# Mutations in a minibinder against a Chloroflexota PqqD family protein

A tryptophan on a helix, with small alanines and other aromatic residues nearby, marked the binding site on the target, a PqqD family protein from Chloroflexota.

Target sequence: MITPNPPQTYFCPPHIRWAYDAACILVVNEQTRQAHMLVAEEAAIWDWLMLGYSYAQLIQFIAASSDLPTVQAENHLRQQLQTWQESGLLQKVAHHG

Starting 83-residue minibinder: ENFEFFFDDEFRKELLEFIKKFYSQFLEALKENKDPEEIYKEIKSNVKDMKELFNKFGLDKKTKRFIIFEIVFLIFRNIRERQ

Predicted complex (target, then binder):
């Protein structure tokens, strides 16, 4: 089955704090006390995510900003979201609970 | 050689004029709560113009991508913070 156009499936847990910092976004994991500095594409994607744009809208914005076909833009987005999930900065929305 | 164009007064002036135009257009789009399709069109149009400017000054592909995303990010951030 081809994946349907899913709704927003990621959120930032409450122990992950972030703020704009100069030309960047600073993300702090208060549980591990680790900090992450997001610049350029990472900062843009994080900001769009926190603004509430959908997965499909993020693909469009990345494709437009990078001049890539939407398939490649989606691969970039998927890779970035997976990295943030594995780093504990984002969690997937559970279907039950 | 190409990095010296980053500090060229002509490049800085053209880039600043472009950023002001881009910010003004995005501010109007976001204030009117425009459909995401219109936001996409504004990004696409301005990125095309920005690439033509950067090609004029000989910037490589990696540098163009980095600067374009920084400008897009800074514009969204500035509009958000103004609210």
């Amino acid at each position: 089955m081809i994946t349907p156009n899913p709704p927003q499936t990621y959120f930032c847990p409450p122990h992950i704090r972030w703020a704009y910092d100069a030309a960047c976004i600073l993300v702090v994991n208060e549980q591990t006390r680790q900090a992450h500095m997001l610049v350029a594409e990472e900062a843009a994607i994080w900001d769009w995510l926190m603004l509430g744009y959908s997965y499909a809208q993020l693909i469009q914005f990345i494709a437009a900003s990078s001049d890539l076909p939407t398939v490649q833009a989606e691969n970039h987005l998927r890779q970035q979201l997976q990295t943030w999930q594995e780093s504990g900065l984002l969690q997937k929305v559970a279907h039950h609970g | 050689e190409n990095f010296e164009f980053f500090f060229d007064d002509e490049f800085r002036k053209e880039l600043l004029e472009f950023i002001k135009k881009f910010y003004s257009q995005f501010l109007e789009a976001l204030k009117e709560n425009k459909d995401p399709e219109e936001i996409y069109k504004e990004i696409k149009s301005n990125v095309k113009d920005m690439k033509e400017l950067f090609n004029k000054f000989g910037l490589d592909k990696k540098t163009k991508r980095f600067i374009i995303f920084e400008i897009v990010f800074l514009i969204f951030r500035n509009i958000r913070e103004r609210q």

All structures and effects on binding were computed, not measured.

The binder's helix 4 crossed that tryptophan, W48, and the target's A40, A43 and A44, while helix 3 ran along target Q57 to D67. Each mutant was made from the working design, the best so far, and replaced it only if predicted to bind better.

## F66M and F76W

F66M with F76W weakened predicted binding. In helix 4, F66 had rested against target V39 and A40, whereas methionine only grazed A40. W76 added target F61 to its W48 and Y53 contacts, but binder R80 stopped packing against target Y20. The losses may have outweighed the gain.

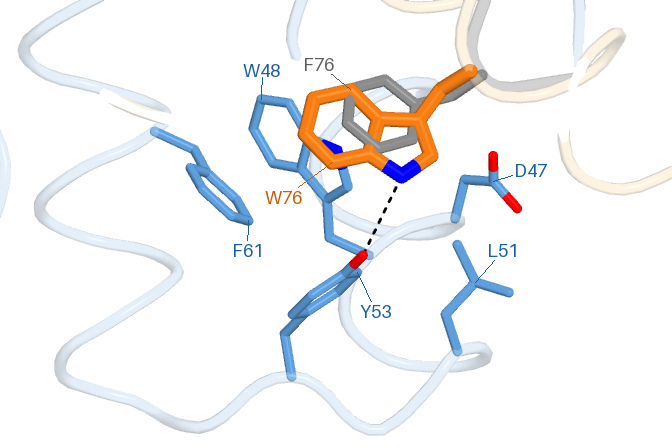
F76W, with the old side chain in gray, the new one in orange, and target residues including W48, Y53 and F61 in blue. Throughout, dashed lines are the polar contacts of just the one model drawn; the discussion ignores those that don't recur across predictions.

## R65F and F73M

Once the binder took on R65F and F73M, its expected engagement was severely impaired. In helix 4, R65 had formed a salt bridge with target E41, and F73 had filled a pocket lined by target Y20, A23, C24, I25, A43, A44 and D47. The mutant could not be placed reliably, leaving its contacts unknown.

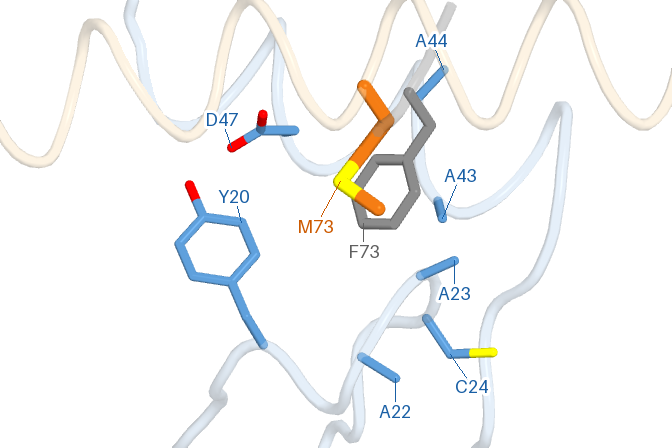
F73M among target Y20, A23, C24, A43, A44 and D47.

## I39Y and R65S

When I39Y and R65S were introduced, modelled binding declined. I39 in helix 3 had packed against target Y53 and F61, which tyrosine only brushed, and S65 on the binder lost the salt bridge to target E41. Either loss could have been responsible.

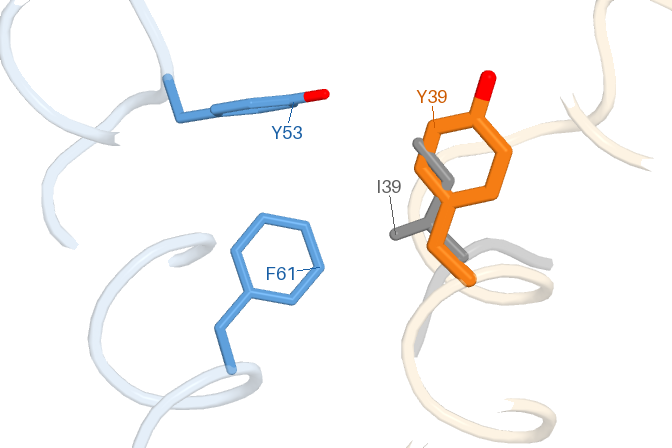
I39Y beside target Y53 and F61.

## F73I and R80Q

F73I with R80Q greatly weakened predicted binding, and no dependable bound structure emerged. The mutations removed both the pocket's aromatic ring and the helix 4 arginine that had hydrogen-bonded to target Y20 and paired with D47. A short, branched isoleucine may have filled the pocket poorly.

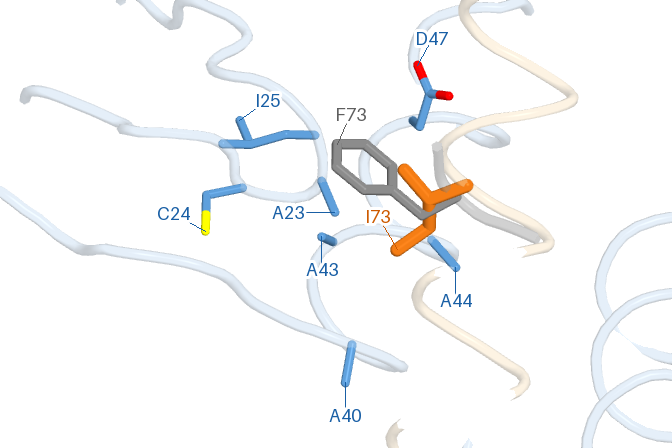
F73I among target A23, C24, I25, A43, A44 and D47.

## Y40A and E70T

With Y40A and E70T, the binder's expected engagement was enhanced, and both were kept. The new helix 3 alanine met target Q60 and F61 instead of Q60 and A64, while T70 in helix 4 loosened the contact with target A40. Binder K44 reached target A64, and binder F76 reached target F61, suggesting that less bulk let the helices settle.

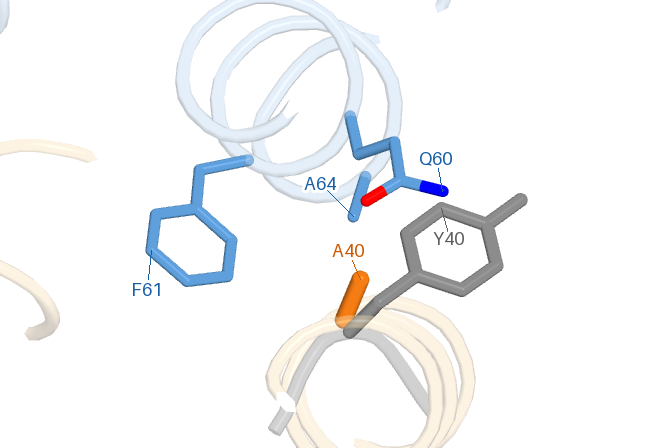
Y40A beside target Q60, F61 and A64.

## F69H and F73W

When F69H and F73W entered the working design, modelled binding declined sharply. Both helix 4 rings kept their neighbours and added hydrogen bonds, H69 to target S66 and W73 to target D47. However, binder A40 and I43 lost target F61, and binder V72 lost target W48. A more polar or larger ring perhaps disturbed the surrounding fit.

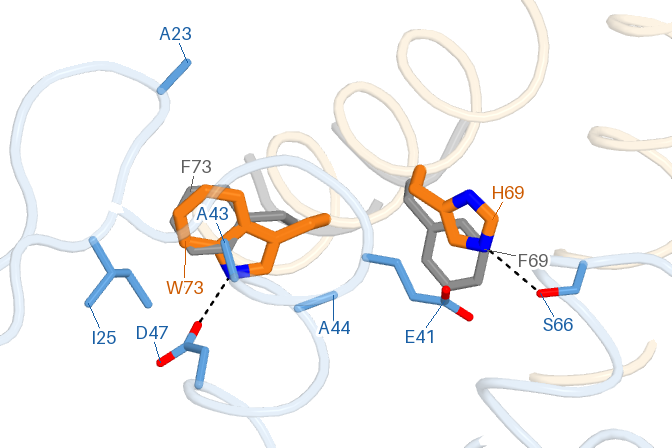
F73W and F69H with target A23, I25, E41, D47 and S66.

## F76W and R82N

F76W with R82N improved predicted binding, and both were carried forward. Like phenylalanine, W76 lay against target W48, Y53 and F61, although binder I43 lost F61. Position 82 in helix 4 had no lasting contact before or after, so the likelier cause was the broader indole covering this aromatic patch.

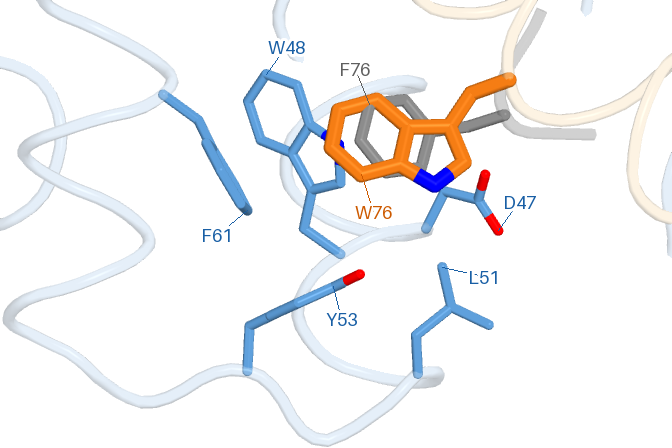
F76W against target W48, L51, Y53 and F61.

## F69L

Once the binder took on F69L, its expected engagement was impaired. Leucine retained target A40, E41 and S65 but no longer reached I62 or S66. Hydrophobicity apparently was not enough without the ring's reach.

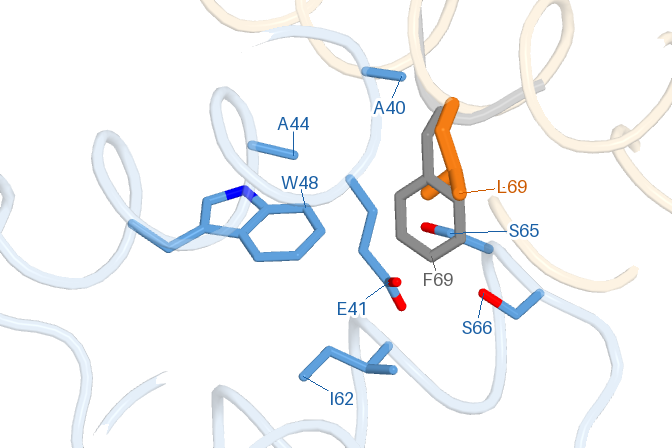
F69L among target A40, E41, I62, S65 and S66.

## A40G and T70I

When A40G and T70I were introduced, modelled binding declined. Glycine gave up the alanine's packing against target Q60 and F61, while I70 sat more firmly on target A40. Binder P36 and F66 lost target Y53 and V39, respectively. Glycine's flexibility may also have loosened helix 3.

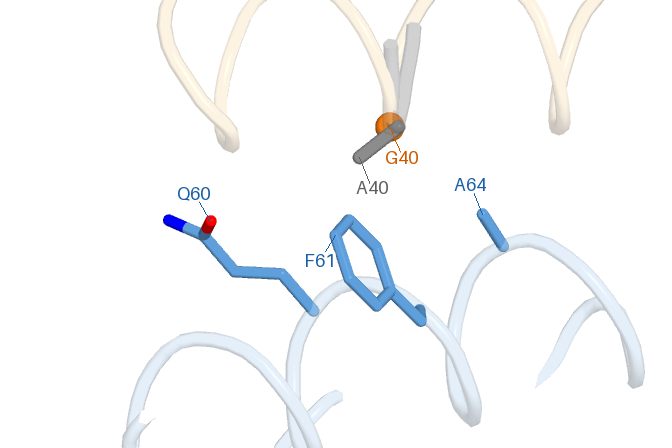
A40G beside target Q60, F61 and A64.

## I68T and L74E

I68T with L74E had no appreciable effect on predicted binding, and neither was kept. In helix 4, position 68 still skimmed target S65, and glutamate leaned on target A23 as leucine had. These peripheral contacts seemed to tolerate polar side chains.

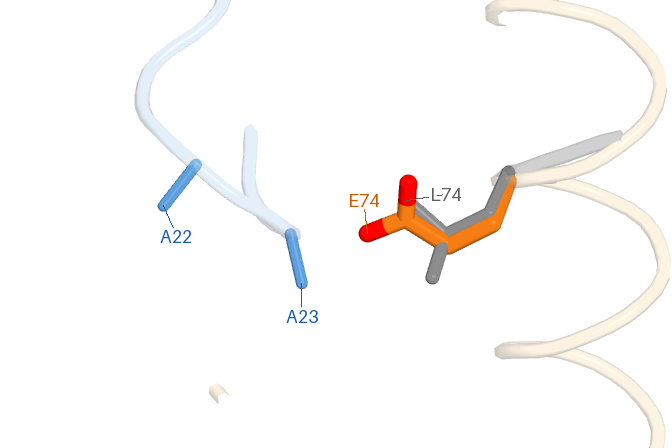
L74E beside target A22 and A23.

## P36E and E37A

With P36E and E37A, the binder's expected engagement was impaired. E36 kept proline's contacts with target Y53, Q57 and F61 and hydrogen-bonded to Q57, while position 37 still only grazed target Q60. Binder I39 and A40 both lost target F61, so proline may have helped position helix 3.

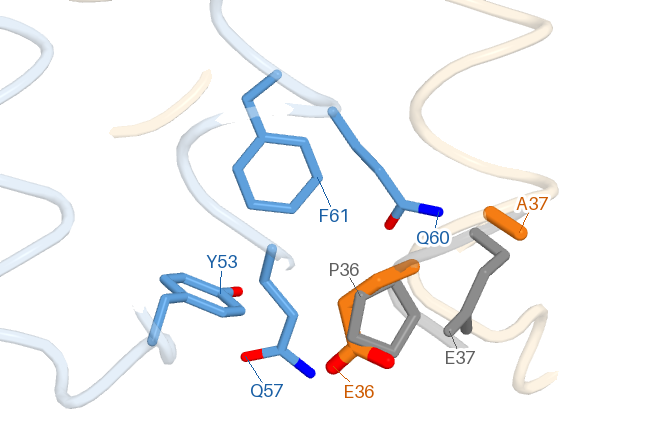
P36E and E37A near target Y53, Q57, Q60 and F61.

## I43F and F69Y

When I43F and F69Y entered the working design, modelled binding fell steeply. I43 in helix 3 had rested on target A64 and S65, but phenylalanine merely brushed A64. Y69 hydrogen-bonded to target S66 and lost I62. Either larger side chain may have been a poor fit.

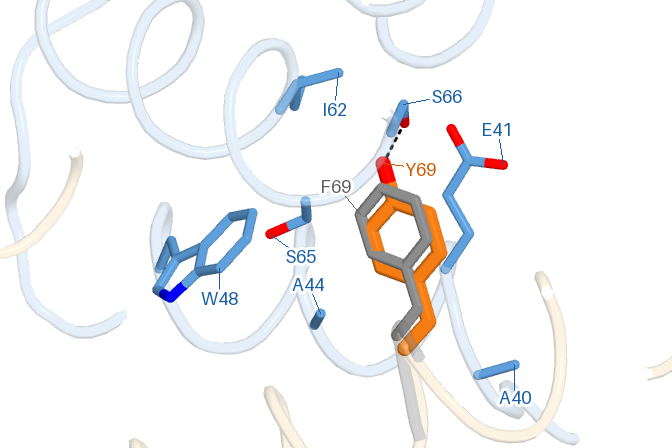
F69Y among target A40, E41, I62, S65 and S66.

## V47Y and R77I

V47Y with R77I greatly weakened predicted binding. Tyrosine in helix 3 extended valine's contact with target S65 to S66 and D67. In helix 4, I77 lost arginine's hydrogen bond to the target A22 backbone, and R80 lost its bond to target Y20. Crowding or the missing bonds could have been to blame.

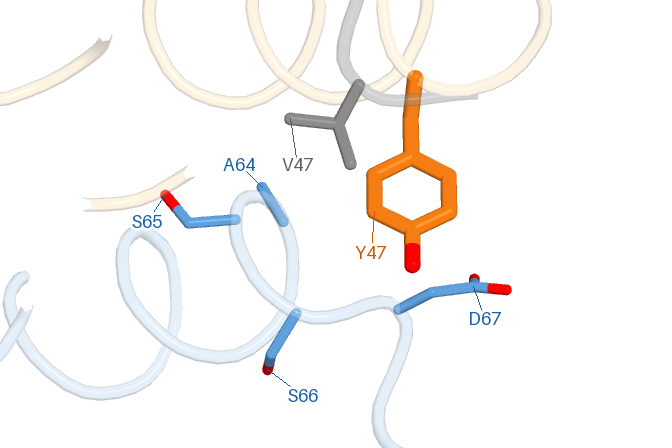
V47Y beside target A64, S65, S66 and D67.

## F73Y and R80K

Once the binder took on F73Y and R80K, its expected engagement was preserved, and the working design stayed unchanged. Y73 remained in the pocket, though without target A23 and C24. K80 lost arginine's contacts with target Y20, D47 and L51, suggesting that these were dispensable, at least alongside Y73.

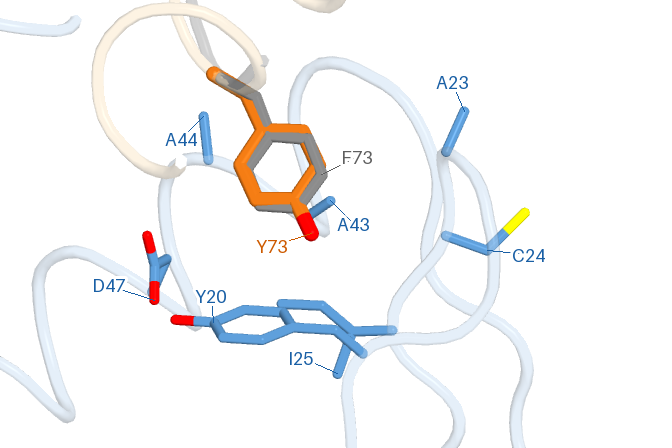
F73Y among target Y20, I25, A43, A44 and D47.

## I68V

When I68V was introduced, modelled binding declined. Valine packed against target S65, which isoleucine had only skimmed, so the contacts did not explain the result.

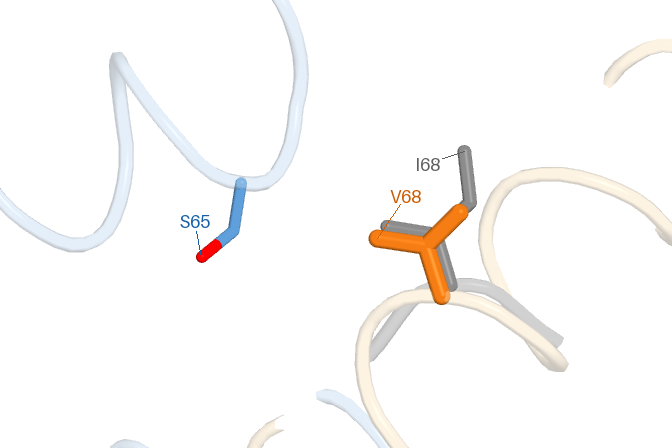
I68V beside target S65.

## V47Y and R80H

V47Y with R80H severely weakened predicted binding. Y47 met target D67 instead of S65, and H80 retained only target L51. Binder W76 gained a hydrogen bond to target Y53, but binder P36 and A40 lost target Y53 and F61, respectively. Since losing R80's contacts had been tolerated before, bulk at position 47 was the stronger suspect.

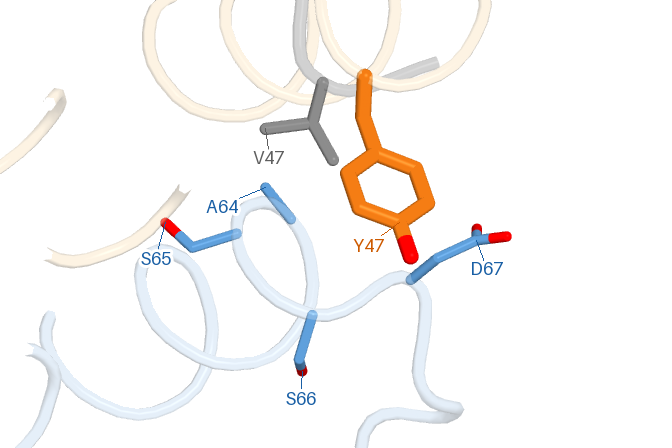
V47Y near target S65, S66 and D67.

## F69G

With F69G, the binder's expected engagement was heavily impaired. The ring had spanned target A40, E41, I62, S65 and S66, whereas glycine hardly reached A40 and E41. This probably left a cavity that binder V72's new contact with target S65 could not offset.

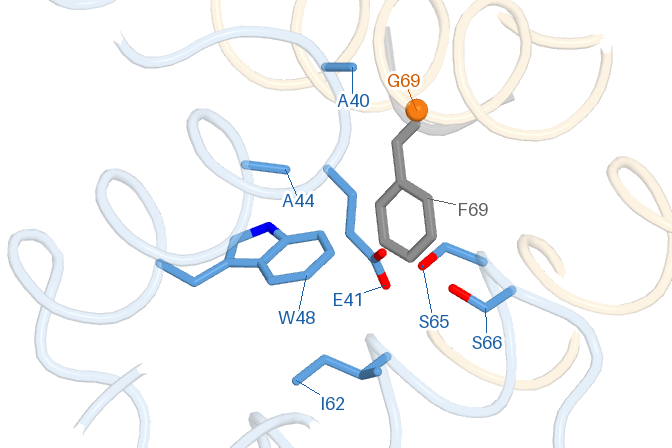
F69G among target A40, E41, I62, S65 and S66.

## K51Y

When K51Y entered the working design, modelled binding improved, and the mutation was kept. The helix 3 lysine had formed a salt bridge with target D67. Tyrosine instead lay against target S66 and D67 and hydrogen-bonded to the S65 backbone, while binder I68 closed in on that serine. Ring packing plus a backbone bond was plausibly worth more than the charge pair.

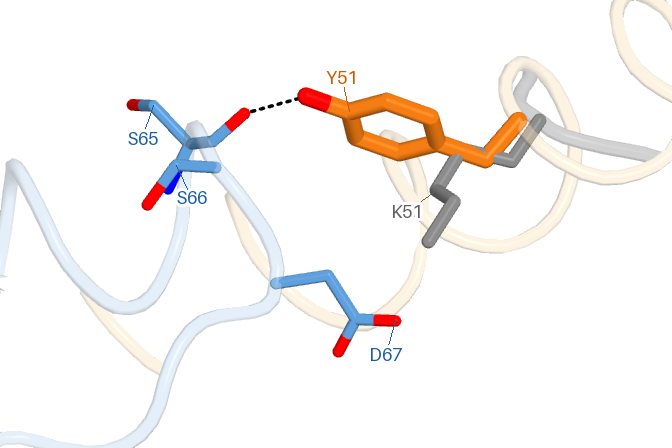
K51Y beside target S65, S66 and D67.

## I39F and W76F

I39F with W76F greatly weakened predicted binding. F39 only grazed target F61, where isoleucine had packed, and F76 met target W48, Y53 and F61 with a smaller ring. Binder Y51 lost its hydrogen bond to target S65, and binder I68 its packing there, suggesting a shift across the interface.

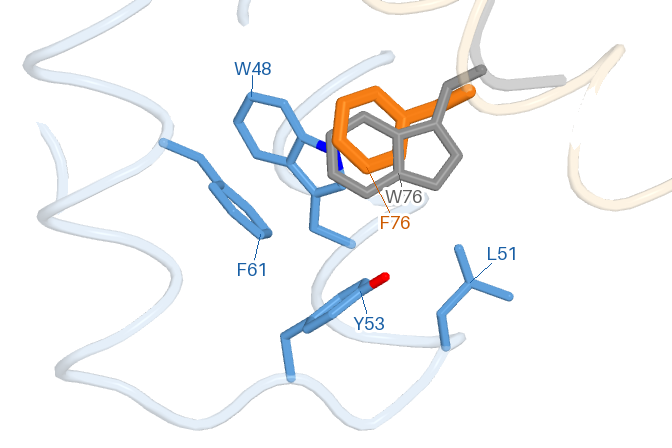
W76F against target W48, L51, Y53 and F61.

## Y40A, K51Y, E70T, F76W and R82N together

The best design carried these five mutations. It was predicted to bind far better than the starting design, with a confidently modelled interface.

Final sequence: ENFEFFFDDEFRKELLEFIKKFYSQFLEALKENKDPEEIAKEIKSNVKDMYELFNKFGLDKKTKRFIIFTIVFLIWRNIRENQ

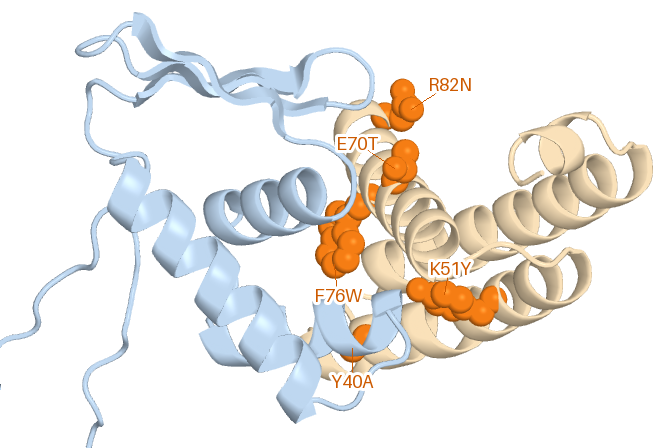
The final complex, with the target in pale blue, the binder in pale orange, and side chains that differ from the start as orange spheres.

## What the target wanted from a binder

The predictions favored aromatic side chains along binder helix 4: phenylalanine at 69 reaching target I62 and S66, phenylalanine or perhaps tyrosine at 73 in the alanine-lined pocket, and tryptophan at 76 against target W48, Y53 and F61. Position 69 had the clearest evidence, because it was mutated alone. Binder F66, R65 (paired with target E41) and R77 (bonded to the target A22 backbone) seemed worth retaining, though each was changed only in a double mutant.

On helix 3, the predictions favored compact side chains, P36, I39, A40, I43 and V47, along the target helix bearing F61, A64 and S65, followed by tyrosine at 51 to reach the target S65 backbone.

They disfavored mutants with aromatic bulk at binder 39, 43 or 47, glycine at 40, valine at 68, any tested replacement of F69, or methionine, isoleucine or tryptophan at 73. New hydrogen bonds did not rescue predicted binding in mutants that also lost hydrophobic packing.